Designing a minibinder for an Asp23/Gls24 family protein

The target is a bacterial envelope stress response protein of the Asp23/Gls24 family.

Target sequence: MADKRVELIDEDGRISIAEDVIASIARIAAEKVDGIAHSSGSASGGLMSIFGGEDVAPNIKTDLSNETVRVELRISVEYGYPVHEVAQGVQQNVQRDIEQLAGVTVSNVDVFVKKVVPPHTHSVEE

Starting binder, 87 residues: SSFDAKAEIEKALKEGVEVLEVDAKSDEDLKKFDQLVDALYELRGGDVYLYAPQDLLKNGKGKWYLVLPKTEEEAEKAAKKAAKKSQ

A model of the two together, with the target as the first chain:
Amino acid sequence: MADKRVELIDEDGRISIAEDVIASIARIAAEKVDGIAHSSGSASGGLMSIFGGEDVAPNIKTDLSNETVRVELRISVEYGYPVHEVAQGVQQNVQRDIEQLAGVTVSNVDVFVKKVVPPHTHSVEE
Amino acid sequence: SSFDAKAEIEKALKEGVEVLEVDAKSDEDLKKFDQLVDALYELRGGDVYLYAPQDLLKNGKGKWYLVLPKTEEEAEKAAKKAAKKSQ
Repeated sequence: MADKRVELIDEDGRISIAEDVIASIARIAAEKVDGIAHSSGSASGGLMSIFGGEDVAPNIKTDLSNETVRVELRISVEYGYPVHEVAQGVQQNVQRDIEQLAGVTVSNVDVFVKKVVPPHTHSVEE
Repeated sequence: SSFDAKAEIEKALKEGVEVLEVDAKSDEDLKKFDQLVDALYELRGGDVYLYAPQDLLKNGKGKWYLVLPKTEEEAEKAAKKAAKKSQ
């Protein structure tokens, strides 16, 4: 029993979806929102991992029950964006993408902003 | 009677408040919440925690929680306690 799963029951039987698939969908959906700080997939990604570049990446926790999922996201937001709009966009994108791609019902999308990052961390000239 | 977000943050910190709750029913309430976030950011530089539970899917209105403890672990615990108590 290695991983938590969400199970769907339909006319053809039972479908089981791994928690880490749900979390991956959520992270990708959150990273589409303007104002989300995220670790870049850039050529310098190795340098960021050495210095803990993942500190700004969305961290996702899921709480699974029968055919529903609760998602908790810990995100970082760039200063200068209206934080409530960023958080709302994350909630909307995450719910939509999980329900469309995984076919499960999302009961909650809780957003915890763990950091507001300065605009100059976003490739500011010095 | 203008809103003074910096004064609200300083008062809350002096009183040892862990969570400031804003029940946002209008765009003006959301603006006040954003002003509180900005004030805390200016004071702390980047250690700003907030919590936006599920009921914010509709245009951002609902209960927003600005979380004042300085560590991520303490902030998360305080936020969840406040949201659970309010819901």

The target's site comprises a strand from Asn108 to Val113, the following loop, and a neighbouring helix bearing Val83, His84, Ala87 and Gln91. The binder lays its second strand along the target's strand, with its second helix near target Tyr79 and His84.

All structures and binding effects here are computed predictions, not experimental findings. Each round edits the current lead, initially the starting binder, and is compared with it. Edits carry forward only when the lead changes.

1. Problem: Would Ala52 to Met with Glu76 to Asp make predicted binding worse or better? Solution: Neither, so the lead stays. Strand residue 52 loses its backbone hydrogen bonds to target Gln91 and Val111. Asp76, in the third helix, keeps the salt bridge to target Arg74 but leaves Phe112. A new backbone bond from binder Val48 to target Val116 may compensate.

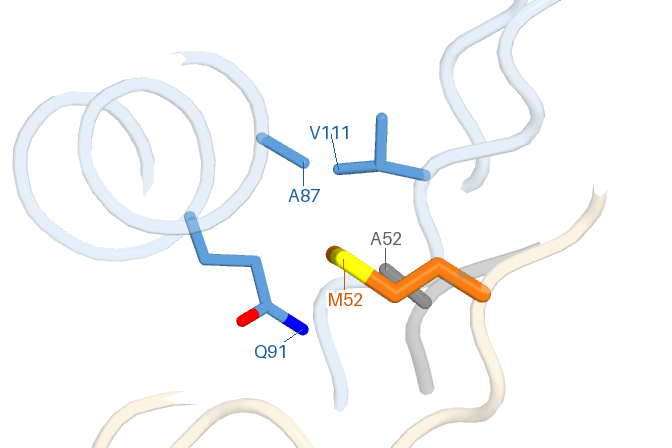
Ala52 to Met near target Ala87, Gln91 and Val111, with the old side chain gray, the new one orange and target residues blue. The close-ups each come from a single predicted structure, whose polar contacts are dashed; the description keeps to bonds found in a majority of the models.

2. Problem: State whether Tyr41 to Trp with Tyr49 to Phe is predicted to be favourable or unfavourable. Solution: It looks neutral, and neither is kept. Helix residue Trp41 still rests against target Tyr79, Val116 and Pro118, adding a hydrogen bond to Val116's backbone. Strand residue Phe49 still covers target Phe112 and Lys114, suggesting the hydroxyl is dispensable.

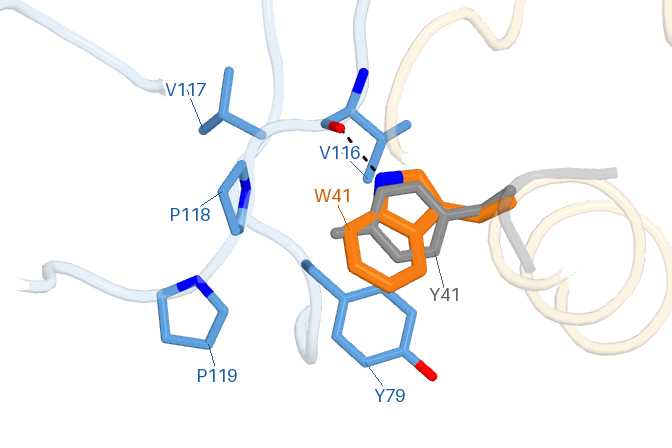
Tyr41 to Trp near target Tyr79, Val116 and Pro118.

3. Problem: Classify predicted binding after Leu30 to Met as increased, decreased or unchanged. Solution: Essentially unchanged, and Leu stays. Either hydrophobic side chain reaches from the second helix to target His84.

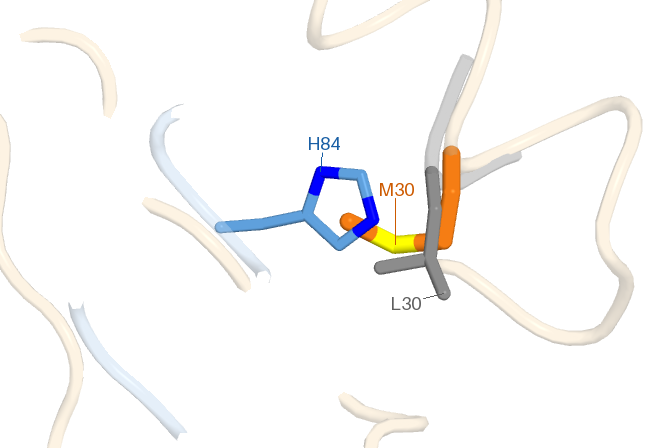
Leu30 to Met beside target His84.

4. Problem: Hypothetically, would Leu57 to Met weaken or strengthen binding? Solution: Neither, by prediction, so the lead stands. This loop residue keeps touching target Gln91, trades packing on Gln92 for a backbone hydrogen bond, and reaches Gln95. The polar surface seems to accept either side chain.

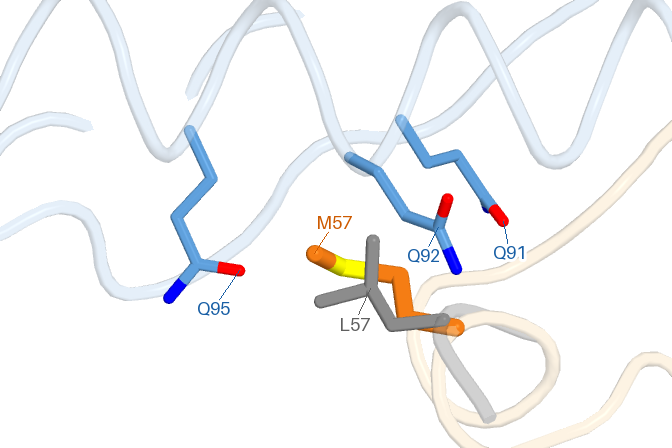
Leu57 to Met near target Gln91, Gln92 and Gln95.

5. Problem: Is Leu30 to Arg favourable or unfavourable in the model? Solution: It looks neutral and is dropped. Arg lies against target His84 as Leu does. Since both Met and Arg are tolerated, a stretch of carbon chain may be all this contact needs.

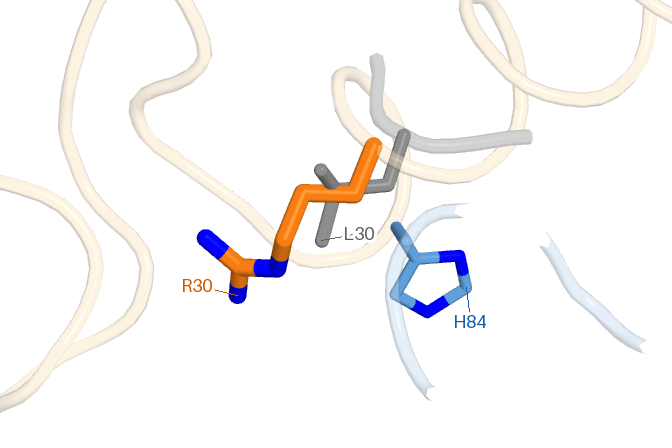
Leu30 to Arg beside target His84.

6. Problem: Is predicted binding increased, decreased or unchanged by Leu50 to Gln with Asn59 to Met? Solution: Decreased, and both are discarded. Strand residue Leu50 nestles against target Val83 and Val113, while loop residue Asn59 only grazes Gln88. The edited binder cannot be placed reliably. A polar amide between valines is a plausible cause, though unproven.

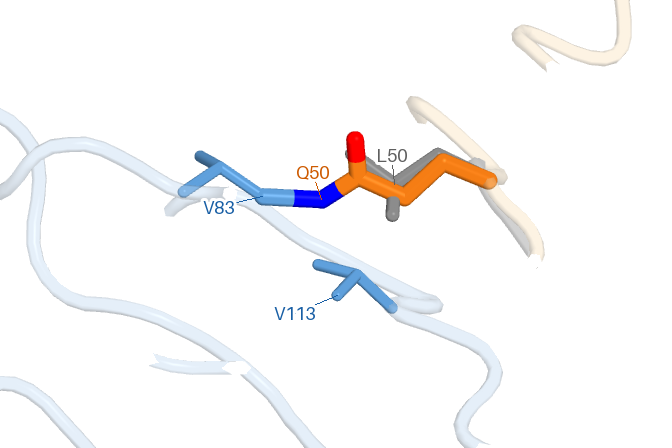
Leu50 to Gln near target Val83 and Val113.

7. Problem: Would Gly46 to Ser with Asp55 to Asn make modelled binding worse or better? Solution: Better, and this becomes the current lead. Ser46 keeps glycine's backbone pairing with target Val116, adds a side-chain hydrogen bond to that backbone, and touches Lys115. Asn55 meets target Asn108, where Asp has no lasting contact. Either loop edit could be responsible.

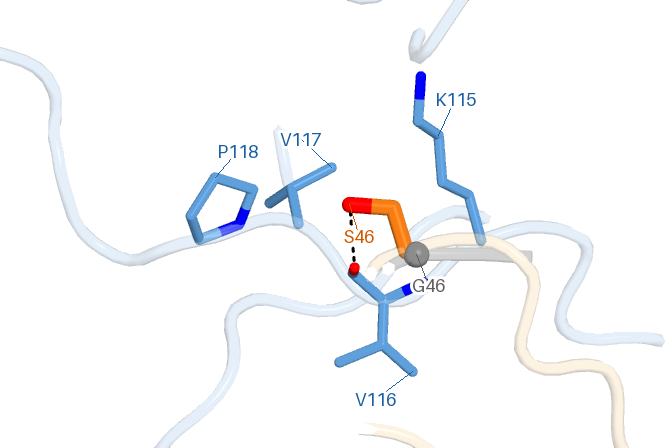
Gly46 to Ser near target Lys115 and Val116.

8. Problem: State whether the model finds Tyr41 to Phe with Ala52 to Leu favourable or unfavourable. Solution: Unfavourable, so the lead holds. Phe41 retains target Tyr79 and Val116. Leu52 gains packing on target Ala87 and Val111 but loses the backbone bond to Gln91. Binder Ser46 also lets go of the target's loop, which may outweigh the added packing.

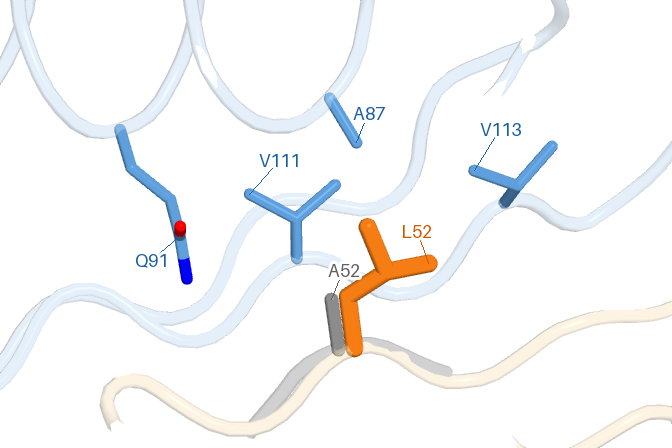
Ala52 to Leu near target Ala87, Gln91 and Val111.

9. Problem: Classify the predicted effect on binding of Asp34 to Val with Ala52 to Arg. Solution: Sharply decreased, and both are rejected. No dependable complex emerges. Val cannot reproduce the side-chain hydrogen bonds from helix residue Asp34 to target His84, and Arg would bring bulk and charge near target Ala87 and Val111. Either could be costly.

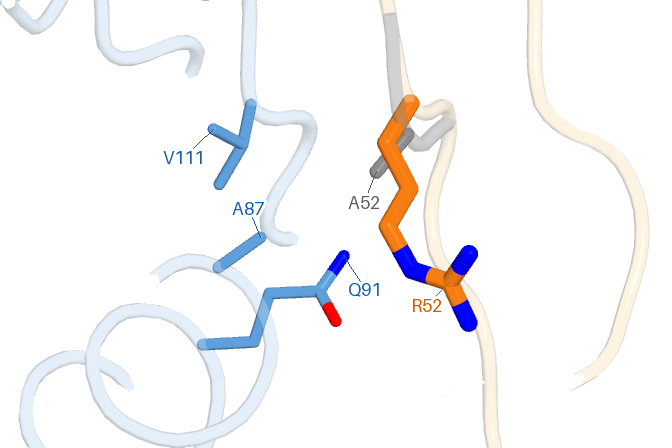
Ala52 to Arg near target Ala87, Gln91 and Val111.

10. Problem: Would Leu57 to Trp with Ala79 to Val make predicted binding worse or better? Solution: Worse, leaving the lead in place. Trp57 spreads from target Gln91 to Gln95, Ser107 and Asn108, while third-helix residue 79 loses its faint contact with target Phe112. Binder Ser46 detaches too, so the large ring may be shifting the fit.

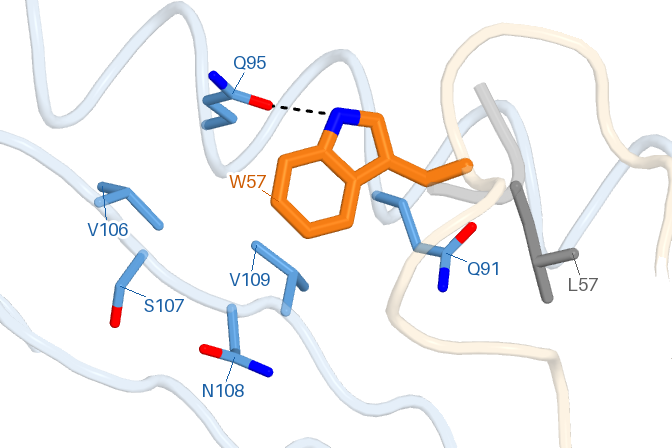
Leu57 to Trp near target Gln91, Gln95, Ser107 and Asn108.

11. Problem: Is Asp34 to Lys with Pro53 to Glu expected to be favourable or unfavourable? Solution: Unfavourable, and neither is kept. Lys34 touches target Pro82 but forfeits the hydrogen bonds to His84. Loop residue Glu53 lacks proline's light contact with target Gln91 and Asp110, and binder Ser46 again disengages. Together with round 9, this suggests Asp34 matters, though neither round isolates it.

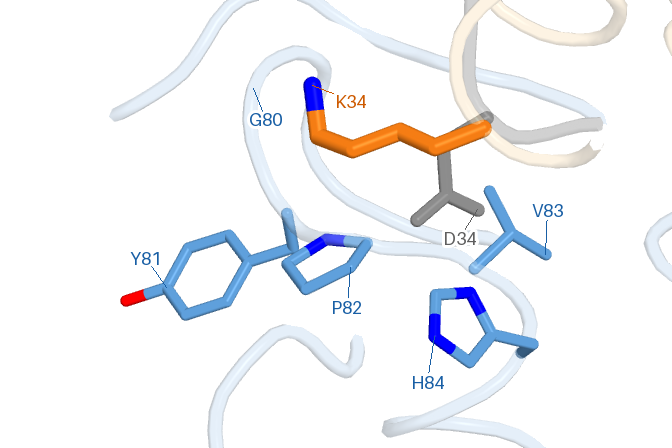
Asp34 to Lys near target Pro82, Val83 and His84.

12. Problem: Does modelled binding increase, decrease or stay unchanged with Gln54 to Asp and Asn55 to Phe? Solution: It decreases, so the lead stays. Loop residue Asp54 hydrogen-bonds to target Asn108 but loses Gln54's backbone bonds to Gln91 and Asp110, and its charge may repel Asp110. Phe55 gives up target Asn108 without finding another partner.

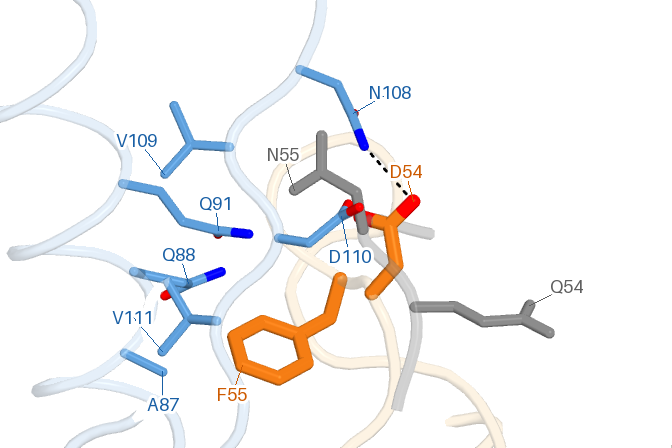
Gln54 to Asp and Asn55 to Phe near target Gln91, Asn108 and Asp110, with the old binder laid onto the new pose.

13. Problem: Hypothetically, would Leu50 to Ala with Gln54 to Asn worsen or improve binding? Solution: The model predicts improvement, and both carry forward. Ala50 releases target Val83 but keeps its packing and backbone pairing with Val113. Asn54 loses the bond to target Gln91, keeps that to Asp110, touches Asn108 and bonds to Val109's backbone. Smaller side chains may let the strands settle together, but the credit cannot be divided.

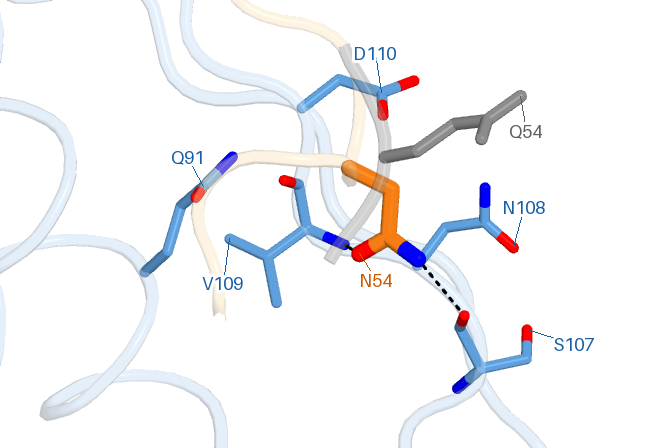
Gln54 to Asn near target Asn108, Val109 and Asp110.

14. Problem: State whether Ala52 to Ile is predicted to be favourable or unfavourable. Solution: Favourable, giving a new lead. Ile keeps the backbone pairing with target Val111 and adds packing against Ala87 and Val111. Leu makes similar contacts in round 8, so contacts alone do not separate them. Ile's beta-branched shape may suit a strand better, although that round also involves another edit and an earlier lead.

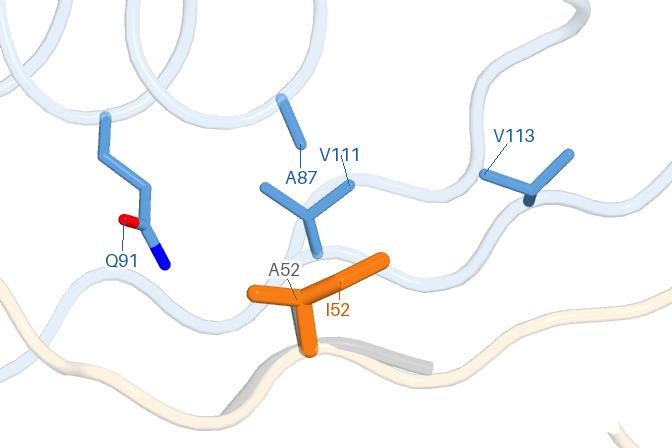
Ala52 to Ile near target Ala87, Val111 and Val113.

15. Problem: Classify predicted binding after Tyr41 to Arg with Ala50 to Val. Solution: Greatly decreased, and both are dropped. Arg41 still touches target Tyr79 and Val116, and Val50 adds contact with Val83. However, binder Asp38 and Glu42 lose target Tyr79, and binder Asp34 loses its bond to target Val83. Either edit may unseat the second helix.

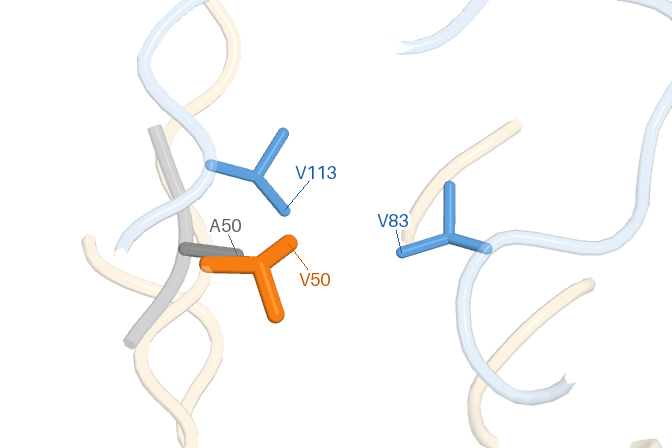
Ala50 to Val near target Val83 and Val113.

16. Problem: Would Asp27 to Leu with Trp64 to Tyr make predicted binding worse or better? Solution: Better, and both join the lead. Leu27, in the second helix, brushes target His84, which Asp does not steadily reach. Tyr64, in the third strand, keeps His84 but leaves target Ala87 and Gln88. Binder Asn54 and Leu56 now press against target Val109, perhaps because the smaller ring allows a closer fit.

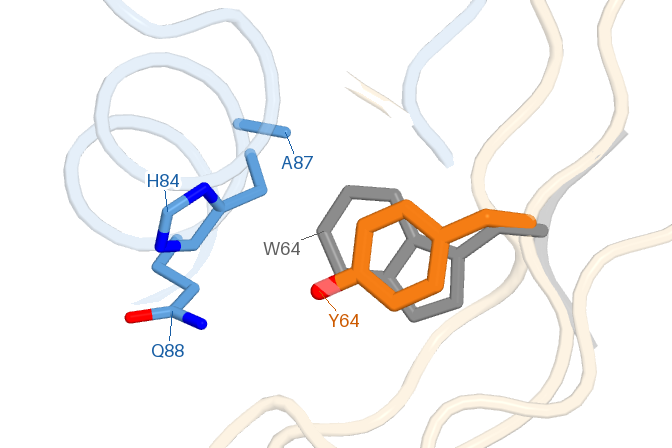
Trp64 to Tyr near target His84, Ala87 and Gln88.

17. Problem: Is Asp47 to Trp with Tyr49 to Asn favourable or unfavourable in the model? Solution: Unfavourable, so the lead stands. Loop residue 47 has no stable partner in either form. Asn49 still meets target Phe112 and Lys114, but probably covers them less well than a ring. Binder Asn54 and Leu56 also lose their packing on target Val109.

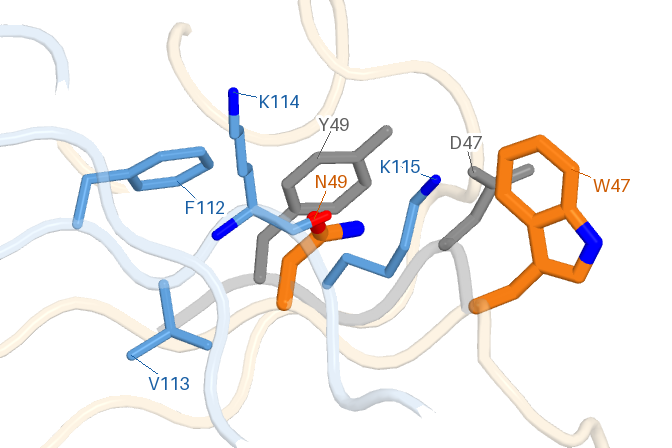
Tyr49 to Asn and Asp47 to Trp near target Phe112, Lys114 and Lys115.

18. Problem: Is predicted binding increased, decreased or unchanged by Tyr41 to Leu with Leu56 to Arg? Solution: Decreased, and neither is kept. Leu41 retains target Tyr79 and Val116, but Arg56 abandons the patch of target Gln91, Gln92, Gln95 and Val109 that Leu covers from its loop. Binder Asp34 also loses bonds to the target's backbone. The vacated patch may explain part of the decline.

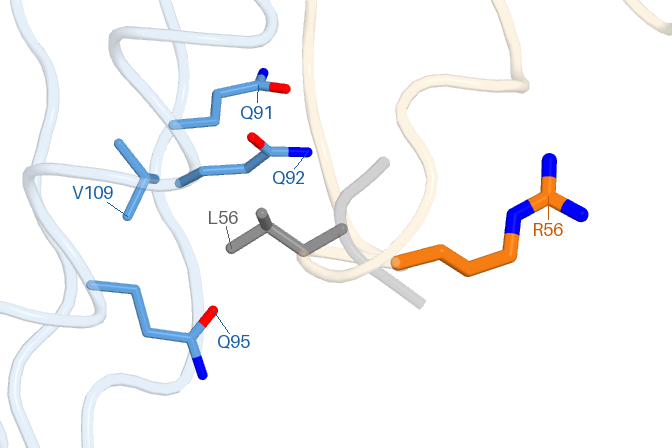
Leu56 to Arg near target Gln91, Gln92, Gln95 and Val109.

The best design is the lead from round 16, carrying Leu27, Ser46, Ala50, Ile52, Asn54, Asn55 and Tyr64. It is predicted to bind far better than the starting binder, with a confidently modelled interface.

Final sequence: SSFDAKAEIEKALKEGVEVLEVDAKSLEDLKKFDQLVDALYELRGSDVYAYIPNNLLKNGKGKYYLVLPKTEEEAEKAAKKAAKKSQ

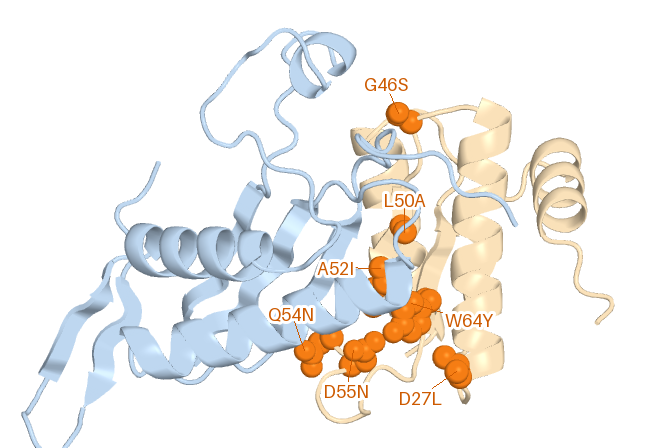
The final complex, with the target pale blue, the binder pale orange and side chains that differ from the start as orange spheres.

The predictions favour a binder whose strand pairs with target Val111 and Val113, with a small Ala at 50, an aromatic ring at 49 over target Phe112, and Ile at 52 against target Ala87 and Val111. In the flanking loops they favour Ser46 at target Val116, neutral amides at 54 and 55, and Leu56 against target Val109. The binder's second helix appears best served by Asp34 at target His84 and Tyr or Trp at 41 by target Tyr79, while position 30 is tolerant. Tyr64 also meets target His84.

The predictions discourage replacing Asp34, placing an acid at 54 beside target Asp110, Gln or Val at 50, Trp at 57, and Arg at 41, 52 or 56. These warnings come from paired edits and remain inferences, as do all the gains except Ile52.